The target is a UPF0033 domain-containing protein from Vulcanisaeta: MRVGELTVDLRGIGCPYGSTLAIQNFRDAPVGSVITFILDDEECYLTLKRLFPLLGQRVIKTEEQNKVYKLSVLKVRFF

The starting antibody Fv, its heavy (HC) and light (LC) chains each numbered sequentially: VH: QVQLVQSGAEVKKPGASVKVSCKAFGYNFTSYWIHWVRQAPGQGLEWVGWINPKSGLTLYAQKFQGRVTMTRDTSISTAYMELSRLRSDDTAVYYCARLDNSIYAFDIWGQGTMVTVSS VL: DIQMTQSPSSVSASVGDRVTIACRASESISNRLNWYQQRPGKAPQLLIYAASNLHSGVPSRFSGSGSGTDFTLTINSLQPEDFATYYCQQYQALPLTFGGGTKLEIK

Predicted starting complex, target first:
């Protein structure tokens, strides 16, 4: 597993399974890592965009283009 | 041998900037995060921020946000910390330290760089 | 931010003594605490990581314990070279923060 910065491709996976996979990959990363999730399910993207701040994490970048969504999240704390 | 070697002591006037270098030896520079920690004379340790040398991504303690810039040059395995608009309470020894991600601890420290800010 | 409080701020002890240094976190940090030794005029050195694991080359007279909010560093059979300042540091959350330090003086 790469430390520091990771990309997790979740295209073709809807929620709730997509959000479960996203949280699992994020939980495994060390504090200070940036994880970028690539999604093609808007509901899943919006769910994660709301969820990470509720978990005390920082969304640092979002991209929404042609039904592809990218969400970059800085891991601020362990949970 | 694994080590971090920092640039020499600096004397600056208030309002100036300082750029401290930290050169890595004996390990893969981009595989470890570099943190900066300072210590005012007779005082404890204060975290300034970090840089991921692979990506250049940084995070600064809020106290330094807007005054500190951390960069690196991977071709010479060197990290830099620049602190601007210096004031007398910035007088401190500035350390670079390597974070070992497997244990999440600072396992290698530079020797420190004294920065003195006086009129 | 997670505040780390060390006590005592200084302690004086004799060679051969057992010394205990406390560190308290303002919120639970699980076991995510490191201890560093800083000898006068030197950079800090890692002693203990993840509350209780000795770093390579650290003498077995050093030990760490605790979890949650309360942690201790213990030196069994104090030696003259243990004259230093000791810092705890949490990595539960950014920003990373250190305790205020405990200065150990040998009588």
């Amino acid at each position: 597993m790469r430390v520091g910065e990771l990309t997790v491709d979740l295209r073709g996976i809807g929620c709730p399974y997509g959000s479960t996979l996203a949280i699992q990959n994020f939980r495994d990363a060390p504090v200070g890592s940036v994880i970028t999730f690539i999604l093609d399910d808007e509901e899943c993207y919006l769910t994660l965009k709301r969820l990470f701040p509720l978990l005390g994490q920082r969304v640092i970048k979002t991209e929404e283009q042609n039904k592809v969504y990218k969400l970059s999240v800085l891991k601020v704390r362990f949970f | 041998q694994v080590q971090l070697v920092q640039s020499g002591a600096e004397v600056k006037k208030p309002g100036a900037s300082v750029k401290v270098s930290c050169k890595a030896f004996g390990y893969n520079f981009t595989s470890y995060w570099i943190h900066w920690v300072r210590q005012a004379p007779g005082q404890g340790l204060e975290w300034v921020g970090w840089i991921n040398p692979k990506s250049g991504l940084t995070l600064y303690a809020q106290k330094f946000q807007g005054r500190v810039t951390m960069t690196r040059d991977t071709s010479i395995s060197t990290a830099y910390m620049e602190l601007s608009r210096l004031r007398s309470d910035d007088t401190a020894v500035y350390y670079c330290a390597r974070l070992d991600n497997s244990i999440y601890a600072f396992d290698i420290w530079g020797q420190g760089t004294m920065v003195t800010v006086s009129s | 931010d997670i505040q780390m409080t060390q006590s005592p701020s200084s302690v004086s002890a004799s060679v051969g003594d057992r010394v205990t240094i406390a560190c308290r976190a303002s919120e639970s940090i699980s076991n995510r605490l490191n201890w560093y030794q800083q000898r006068p005029g030197k950079a800090p050195q890692l002693l203990i990581y993840a509350a209780s694991n000795l770093h390579s080359g650290v003498p077995s007279r050093f030990s760490g314990s605790g979890s949650g909010t309360d942690f201790t560093l213990t030196i069994n059979s104090l030696q003259p070279e243990d004259f230093a300042t000791y810092y705890c540091q949490q990595y539960q959350a950014l920003p990373l923060t250190f305790g205020g330090g405990t200065k150990l003086e040998i009588k």

All structures and binding changes here are computed predictions rather than observations.

Problem: Which word fits the predicted binding of HC p.Ser55Glu/LC p.Arg32Gly against our baseline, the starting design: stronger or weaker?

Solution: Weaker. HC Ser55 in CDR-H2 hydrogen-bonds to target Glu5, whereas glutamate puts a like charge beside it. In CDR-L1, glycine gives up LC Arg32's packing against target Phe78. HC Tyr104 also loses hold of target Val31, so several changes may share the blame.

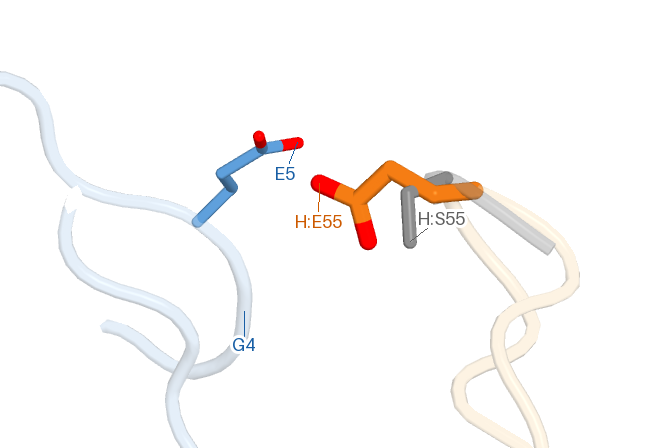
HC p.Ser55Glu, with the old side chain gray, the new one orange, and target Gly4 and Glu5 blue. Dashes in these pictures mark polar contacts in a single prediction; the discussion ignores those that don't recur across predictions.

Problem: Suppose we drop LC p.Arg32Leu from the panel. Do we miss a better binder?

Solution: No, predicted binding is about the same, and the baseline stays. Leucine lies against target Phe78 as arginine does, suggesting that this contact needs no positive charge.

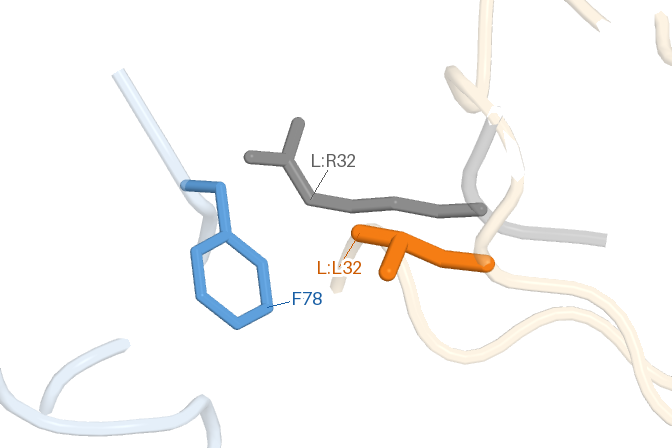
LC p.Arg32Leu beside target Phe78.

Problem: Does HC p.Ser55Lys/LC p.Tyr91Lys give better affinity than the baseline?

Solution: No, predicted affinity is poorer. Despite its opposite charge, HC Lys55 only grazes target Glu5, and serine's hydrogen bond is gone. In CDR-L3, LC Tyr91's packing against target Phe78 dwindles to glancing contacts with target Val31 and Phe78. Either loss could matter.

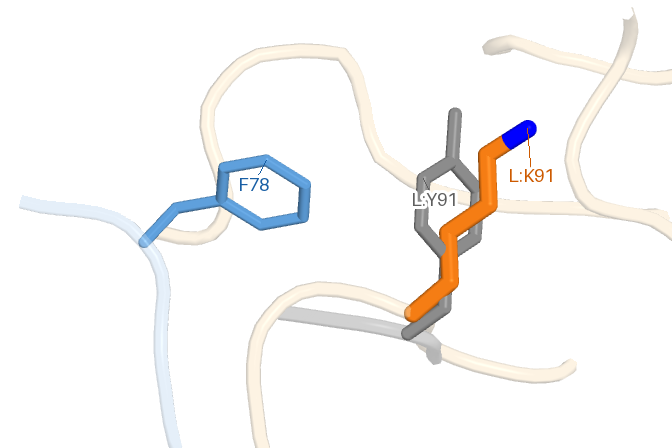
LC p.Tyr91Lys beside target Phe78.

Problem: Stronger or weaker: how should LC p.Leu94Arg bind?

Solution: Far weaker, by prediction. LC Leu94 in CDR-L3 nestles against target Val31 and Val76 and shares a backbone hydrogen bond with the latter. A long, charged side chain probably suits these nonpolar neighbours poorly, but the variant yields no reliable structure to check.

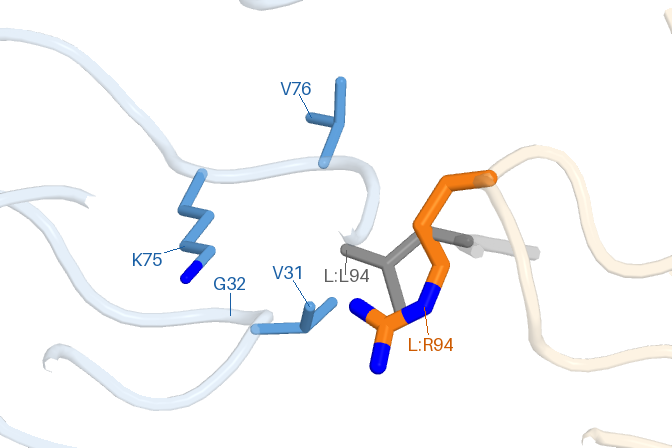
LC p.Leu94Arg with target Val31, Gly32, Lys75 and Val76.

Problem: Would discarding HC p.Lys54Glu/LC p.Leu94Val cost us a better binder?

Solution: No, modelled binding declines. In CDR-H2, HC Lys54 has no lasting target contact, and glutamate merely brushes target Arg2. LC Val94 keeps leucine's partners, while HC Asn52 gains a hydrogen bond to target Val3's backbone. These contacts do not explain the decline.

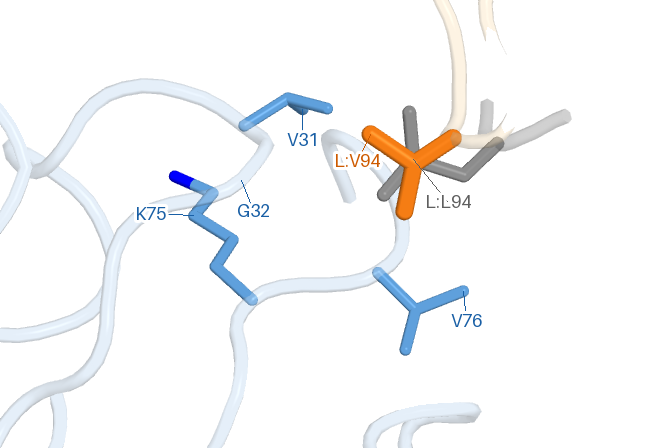
LC p.Leu94Val with target Val31, Gly32, Lys75 and Val76.

Problem: Is affinity better with HC p.Trp33Met/LC p.Leu94Val than with the baseline?

Solution: No, it is predicted to be poorer. HC Trp33 in CDR-H1 spreads across target Gly4, Pro30, Val31 and Gly32, while methionine meets only target Val3. LC Val94 loses target Val31, and hydrogen bonds from HC Ser55 and Tyr104 disappear. The two smaller side chains plausibly loosen the fit.

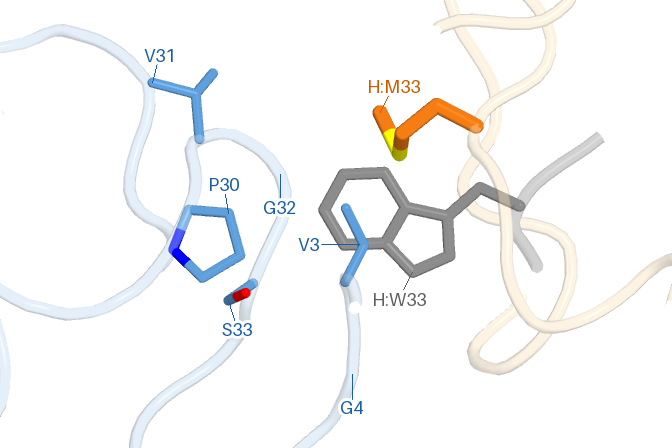
HC p.Trp33Met with target Val3, Gly4 and Pro30 through Ser33.

Problem: Pick the word for LC p.Arg32Ile's binding: stronger or weaker?

Solution: Neither; the prediction is about equal, so the baseline stands. Isoleucine preserves the packing against target Phe78. Elsewhere contacts shift, perhaps offsetting each other: HC Tyr104 leaves target Val31 for Phe78, and LC Tyr91 picks up target Val31.

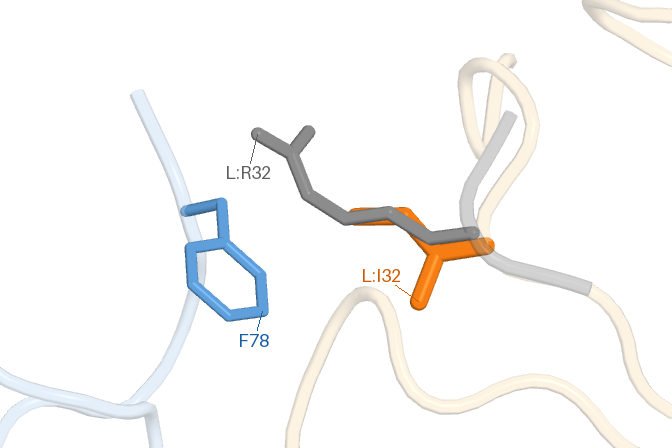
LC p.Arg32Ile beside target Phe78.

Problem: If we set aside LC p.Glu27Arg/LC p.Arg32Glu, do we overlook a better binder?

Solution: No, predicted binding falls sharply. LC Glu27 in CDR-L1 forms a salt bridge with target Arg77, which an arginine would likely repel. Glutamate may also replace LC Arg32 poorly against target Phe78. With no dependable structure for this variant, both explanations remain inferences.

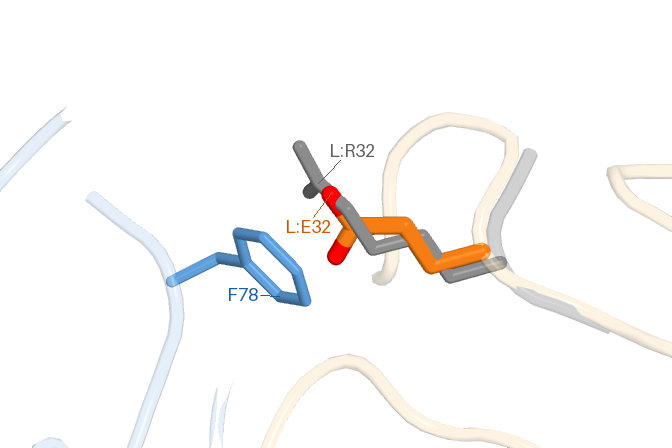
LC p.Arg32Glu beside target Phe78.

Problem: Does HC p.Trp33Tyr/HC p.Tyr104Asp improve on the baseline's affinity?

Solution: Yes, predicted affinity is better, and this becomes the baseline. HC Tyr33 keeps tryptophan's contacts with target Gly4 and Gly32, trades target Pro30 and Val31 for Val3, and hydrogen-bonds to target Gly32's backbone. In CDR-H3, HC Tyr104's packing against target Pro30 and Val31 and its bond to the latter's backbone give way to aspartate skimming Pro30. HC Tyr33 looks the likelier contributor, though the pair cannot prove it.

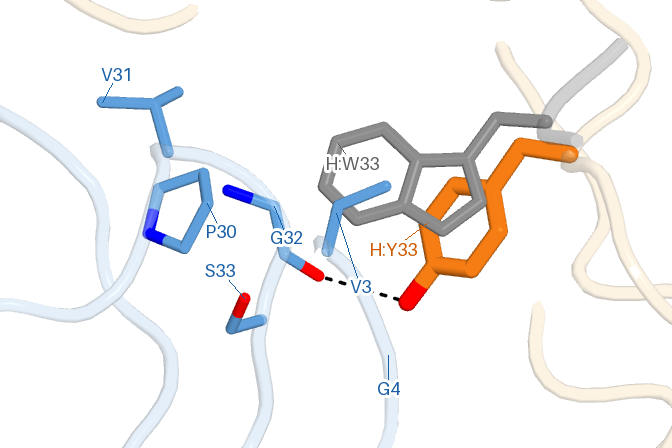
HC p.Trp33Tyr with target Val3, Gly4 and Pro30 through Ser33.

Problem: Which describes binding by HC p.Tyr33Gly/HC p.Asn101Ser, stronger or weaker?

Solution: Much weaker, as computed. Glycine removes HC Tyr33's ring and hydrogen-bonding hydroxyl, and serine shortens HC Asn101, which rests against target Arg2 and Val3 from CDR-H3. Lost packing is a reasonable guess, but the variant cannot be placed on the target with confidence.

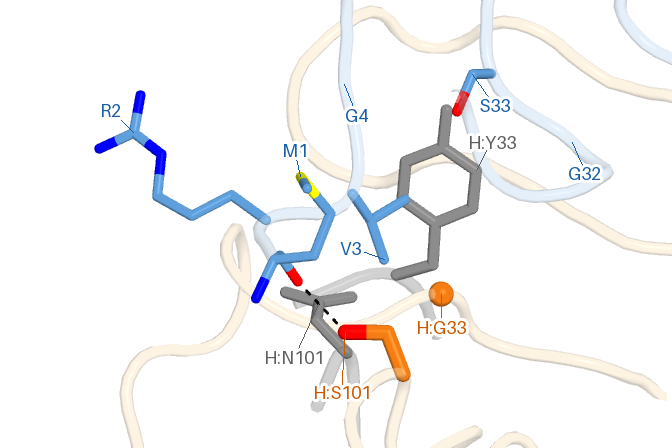
HC p.Tyr33Gly/HC p.Asn101Ser with target Met1 through Gly4, Gly32 and Ser33.

Problem: Suppose we drop HC p.Leu59Phe/HC p.Asp104Tyr. Do we miss a better binder?

Solution: Yes, it is predicted to bind better, so it is kept as the baseline. Where aspartate hardly reaches the target, restored HC Tyr104 covers target Pro30 and Val31 and regains its hydrogen bond. HC Phe59 in CDR-H2 meets target Leu74, as leucine does, while HC Asn101 loses target Val3. Both rings suit nonpolar partners, and either could contribute.

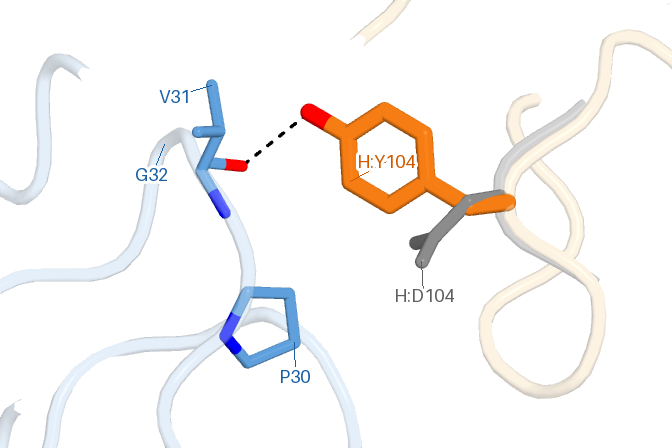
HC p.Asp104Tyr with target Pro30, Val31 and Gly32.

Problem: Does HC p.Tyr33Gln/HC p.Tyr104Leu have better affinity than the baseline?

Solution: No, expected affinity is poorer. HC Gln33 keeps the bond to target Gly32's backbone but lacks the ring's packing. HC Leu104 touches target Val3 and Pro30 but neither packs against nor bonds to target Val31. HC Trp50 also loses target Gly32. Reduced aromatic coverage may be responsible.

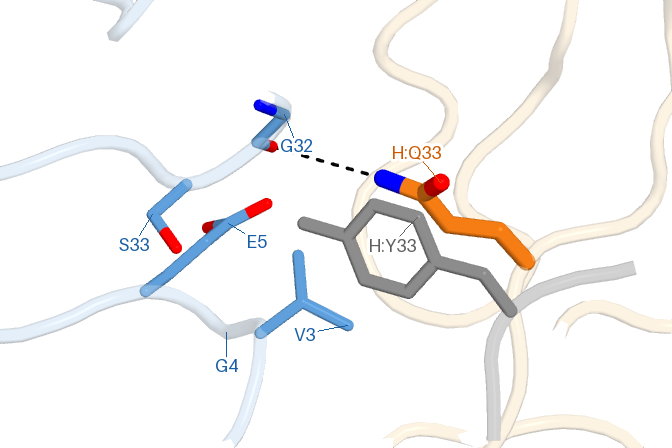
HC p.Tyr33Gln with target Val3, Gly4, Glu5, Gly32 and Ser33.

Problem: Stronger or weaker: what do you expect of HC p.Tyr104Phe/LC p.Leu94Ala?

Solution: Far weaker, by prediction. HC Phe104 retains the ring's packing but has no hydroxyl for target Val31's backbone. LC Ala94 does the converse, keeping its backbone bond while losing the packing against target Val31 and Val76. Both act at target Val31, and their costs cannot be separated.

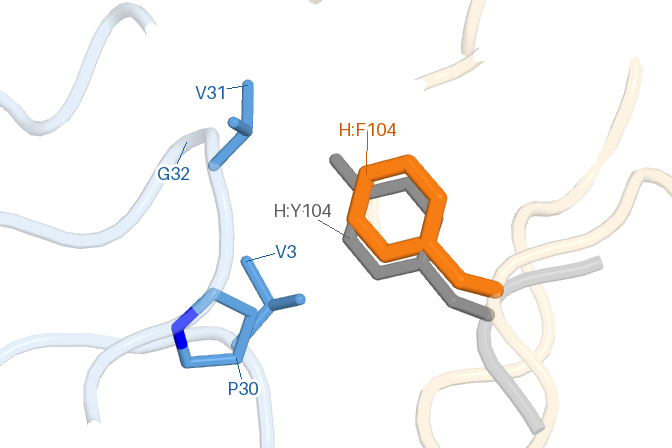
HC p.Tyr104Phe with target Val3, Pro30, Val31 and Gly32.

Problem: Would leaving out HC p.Asn101Asp mean passing over a better binder?

Solution: Yes, modelled binding improves, making this the baseline. Asparagine simply rests against target Arg2. Aspartate adds a salt bridge to it, packs against target Val3 and hydrogen-bonds to that valine's backbone. LC Tyr91 also regains target Phe78. Since the two side chains are similar in size, the negative charge probably drives the gain.

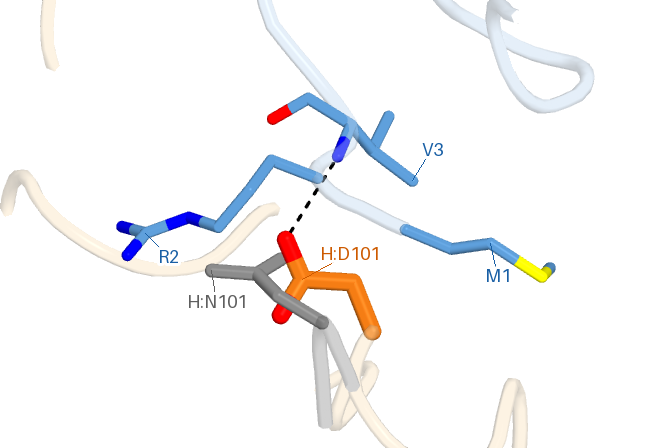
HC p.Asn101Asp with target Met1, Arg2 and Val3.

Problem: Does HC p.Tyr33Trp/LC p.Tyr91Phe surpass the baseline in affinity?

Solution: No, computed affinity is poorer. HC Trp33 still covers target Val3, Gly4 and Gly32 but loses the hydrogen bond. LC Phe91 only skirts target Val31 and Phe78, where tyrosine packs against the latter. Either missing hydroxyl could matter.

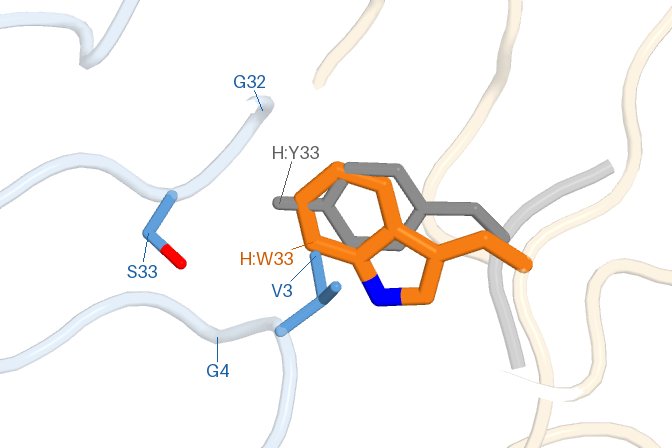
HC p.Tyr33Trp with target Val3, Gly4, Gly32 and Ser33.

Problem: Choose the word for HC p.Tyr104Ser's binding: stronger or weaker?

Solution: Weaker, in the prediction. Tyrosine spans target Val3, Pro30 and Val31 and bonds to Val31's backbone, whereas serine holds no stable contact, presumably being too short. LC Tyr91 also slips from target Phe78.

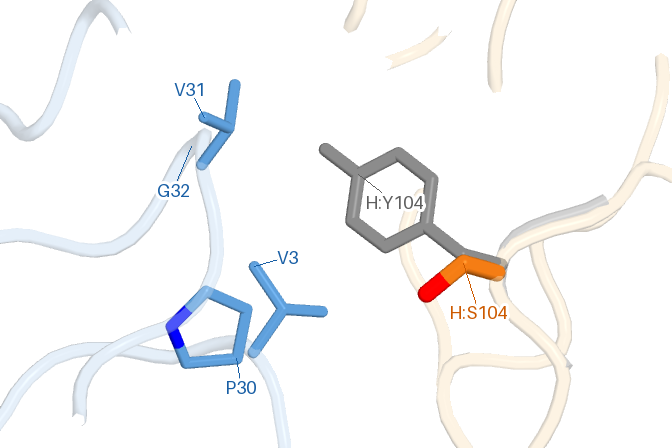
HC p.Tyr104Ser with target Val3, Pro30, Val31 and Gly32.

The best design overall carries HC p.Trp33Tyr/HC p.Leu59Phe/HC p.Asn101Asp and is predicted to bind far better than the start, with a confidently modelled interface: VH: QVQLVQSGAEVKKPGASVKVSCKAFGYNFTSYYIHWVRQAPGQGLEWVGWINPKSGLTFYAQKFQGRVTMTRDTSISTAYMELSRLRSDDTAVYYCARLDDSIYAFDIWGQGTMVTVSS VL: DIQMTQSPSSVSASVGDRVTIACRASESISNRLNWYQQRPGKAPQLLIYAASNLHSGVPSRFSGSGSGTDFTLTINSLQPEDFATYYCQQYQALPLTFGGGTKLEIK

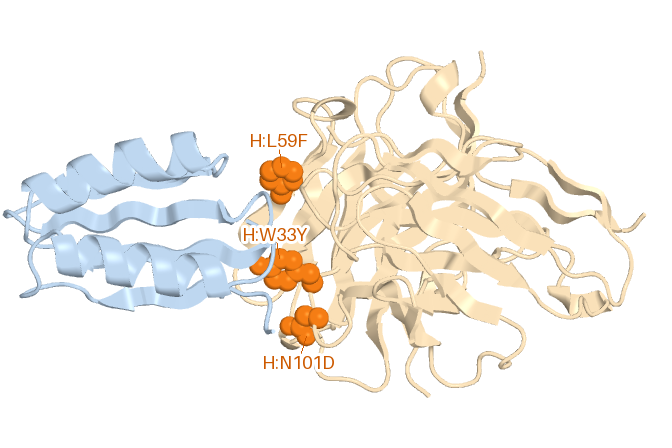
The final complex, with the target pale blue, the binder pale orange and the side chains that differ from the start as orange spheres.

What, then, does this target want? On the heavy chain, the predictions favor aspartate at HC 101 facing target Arg2, and tyrosine at HC 104, offering both a ring and a hydrogen bond to target Val31. Single substitutions support both. Paired substitutions point to tyrosine at HC 33 against target Val3, Gly4 and Gly32, a small hydrogen-bonding serine at HC 55 beside target Glu5, and possibly phenylalanine at HC 59 against target Arg58 and Leu74.

On the light chain, they favor leucine at LC 94 against target Val31 and Val76 and, on paired evidence, glutamate at LC 27 opposite target Arg77 and tyrosine at LC 91 against target Phe78. LC 32 accepts arginine, leucine or isoleucine about equally. The predictions argue against placing like charges beside target Glu5 or Arg77, stripping the rings from HC 33 or HC 104, and putting arginine or a smaller side chain in place of LC Leu94.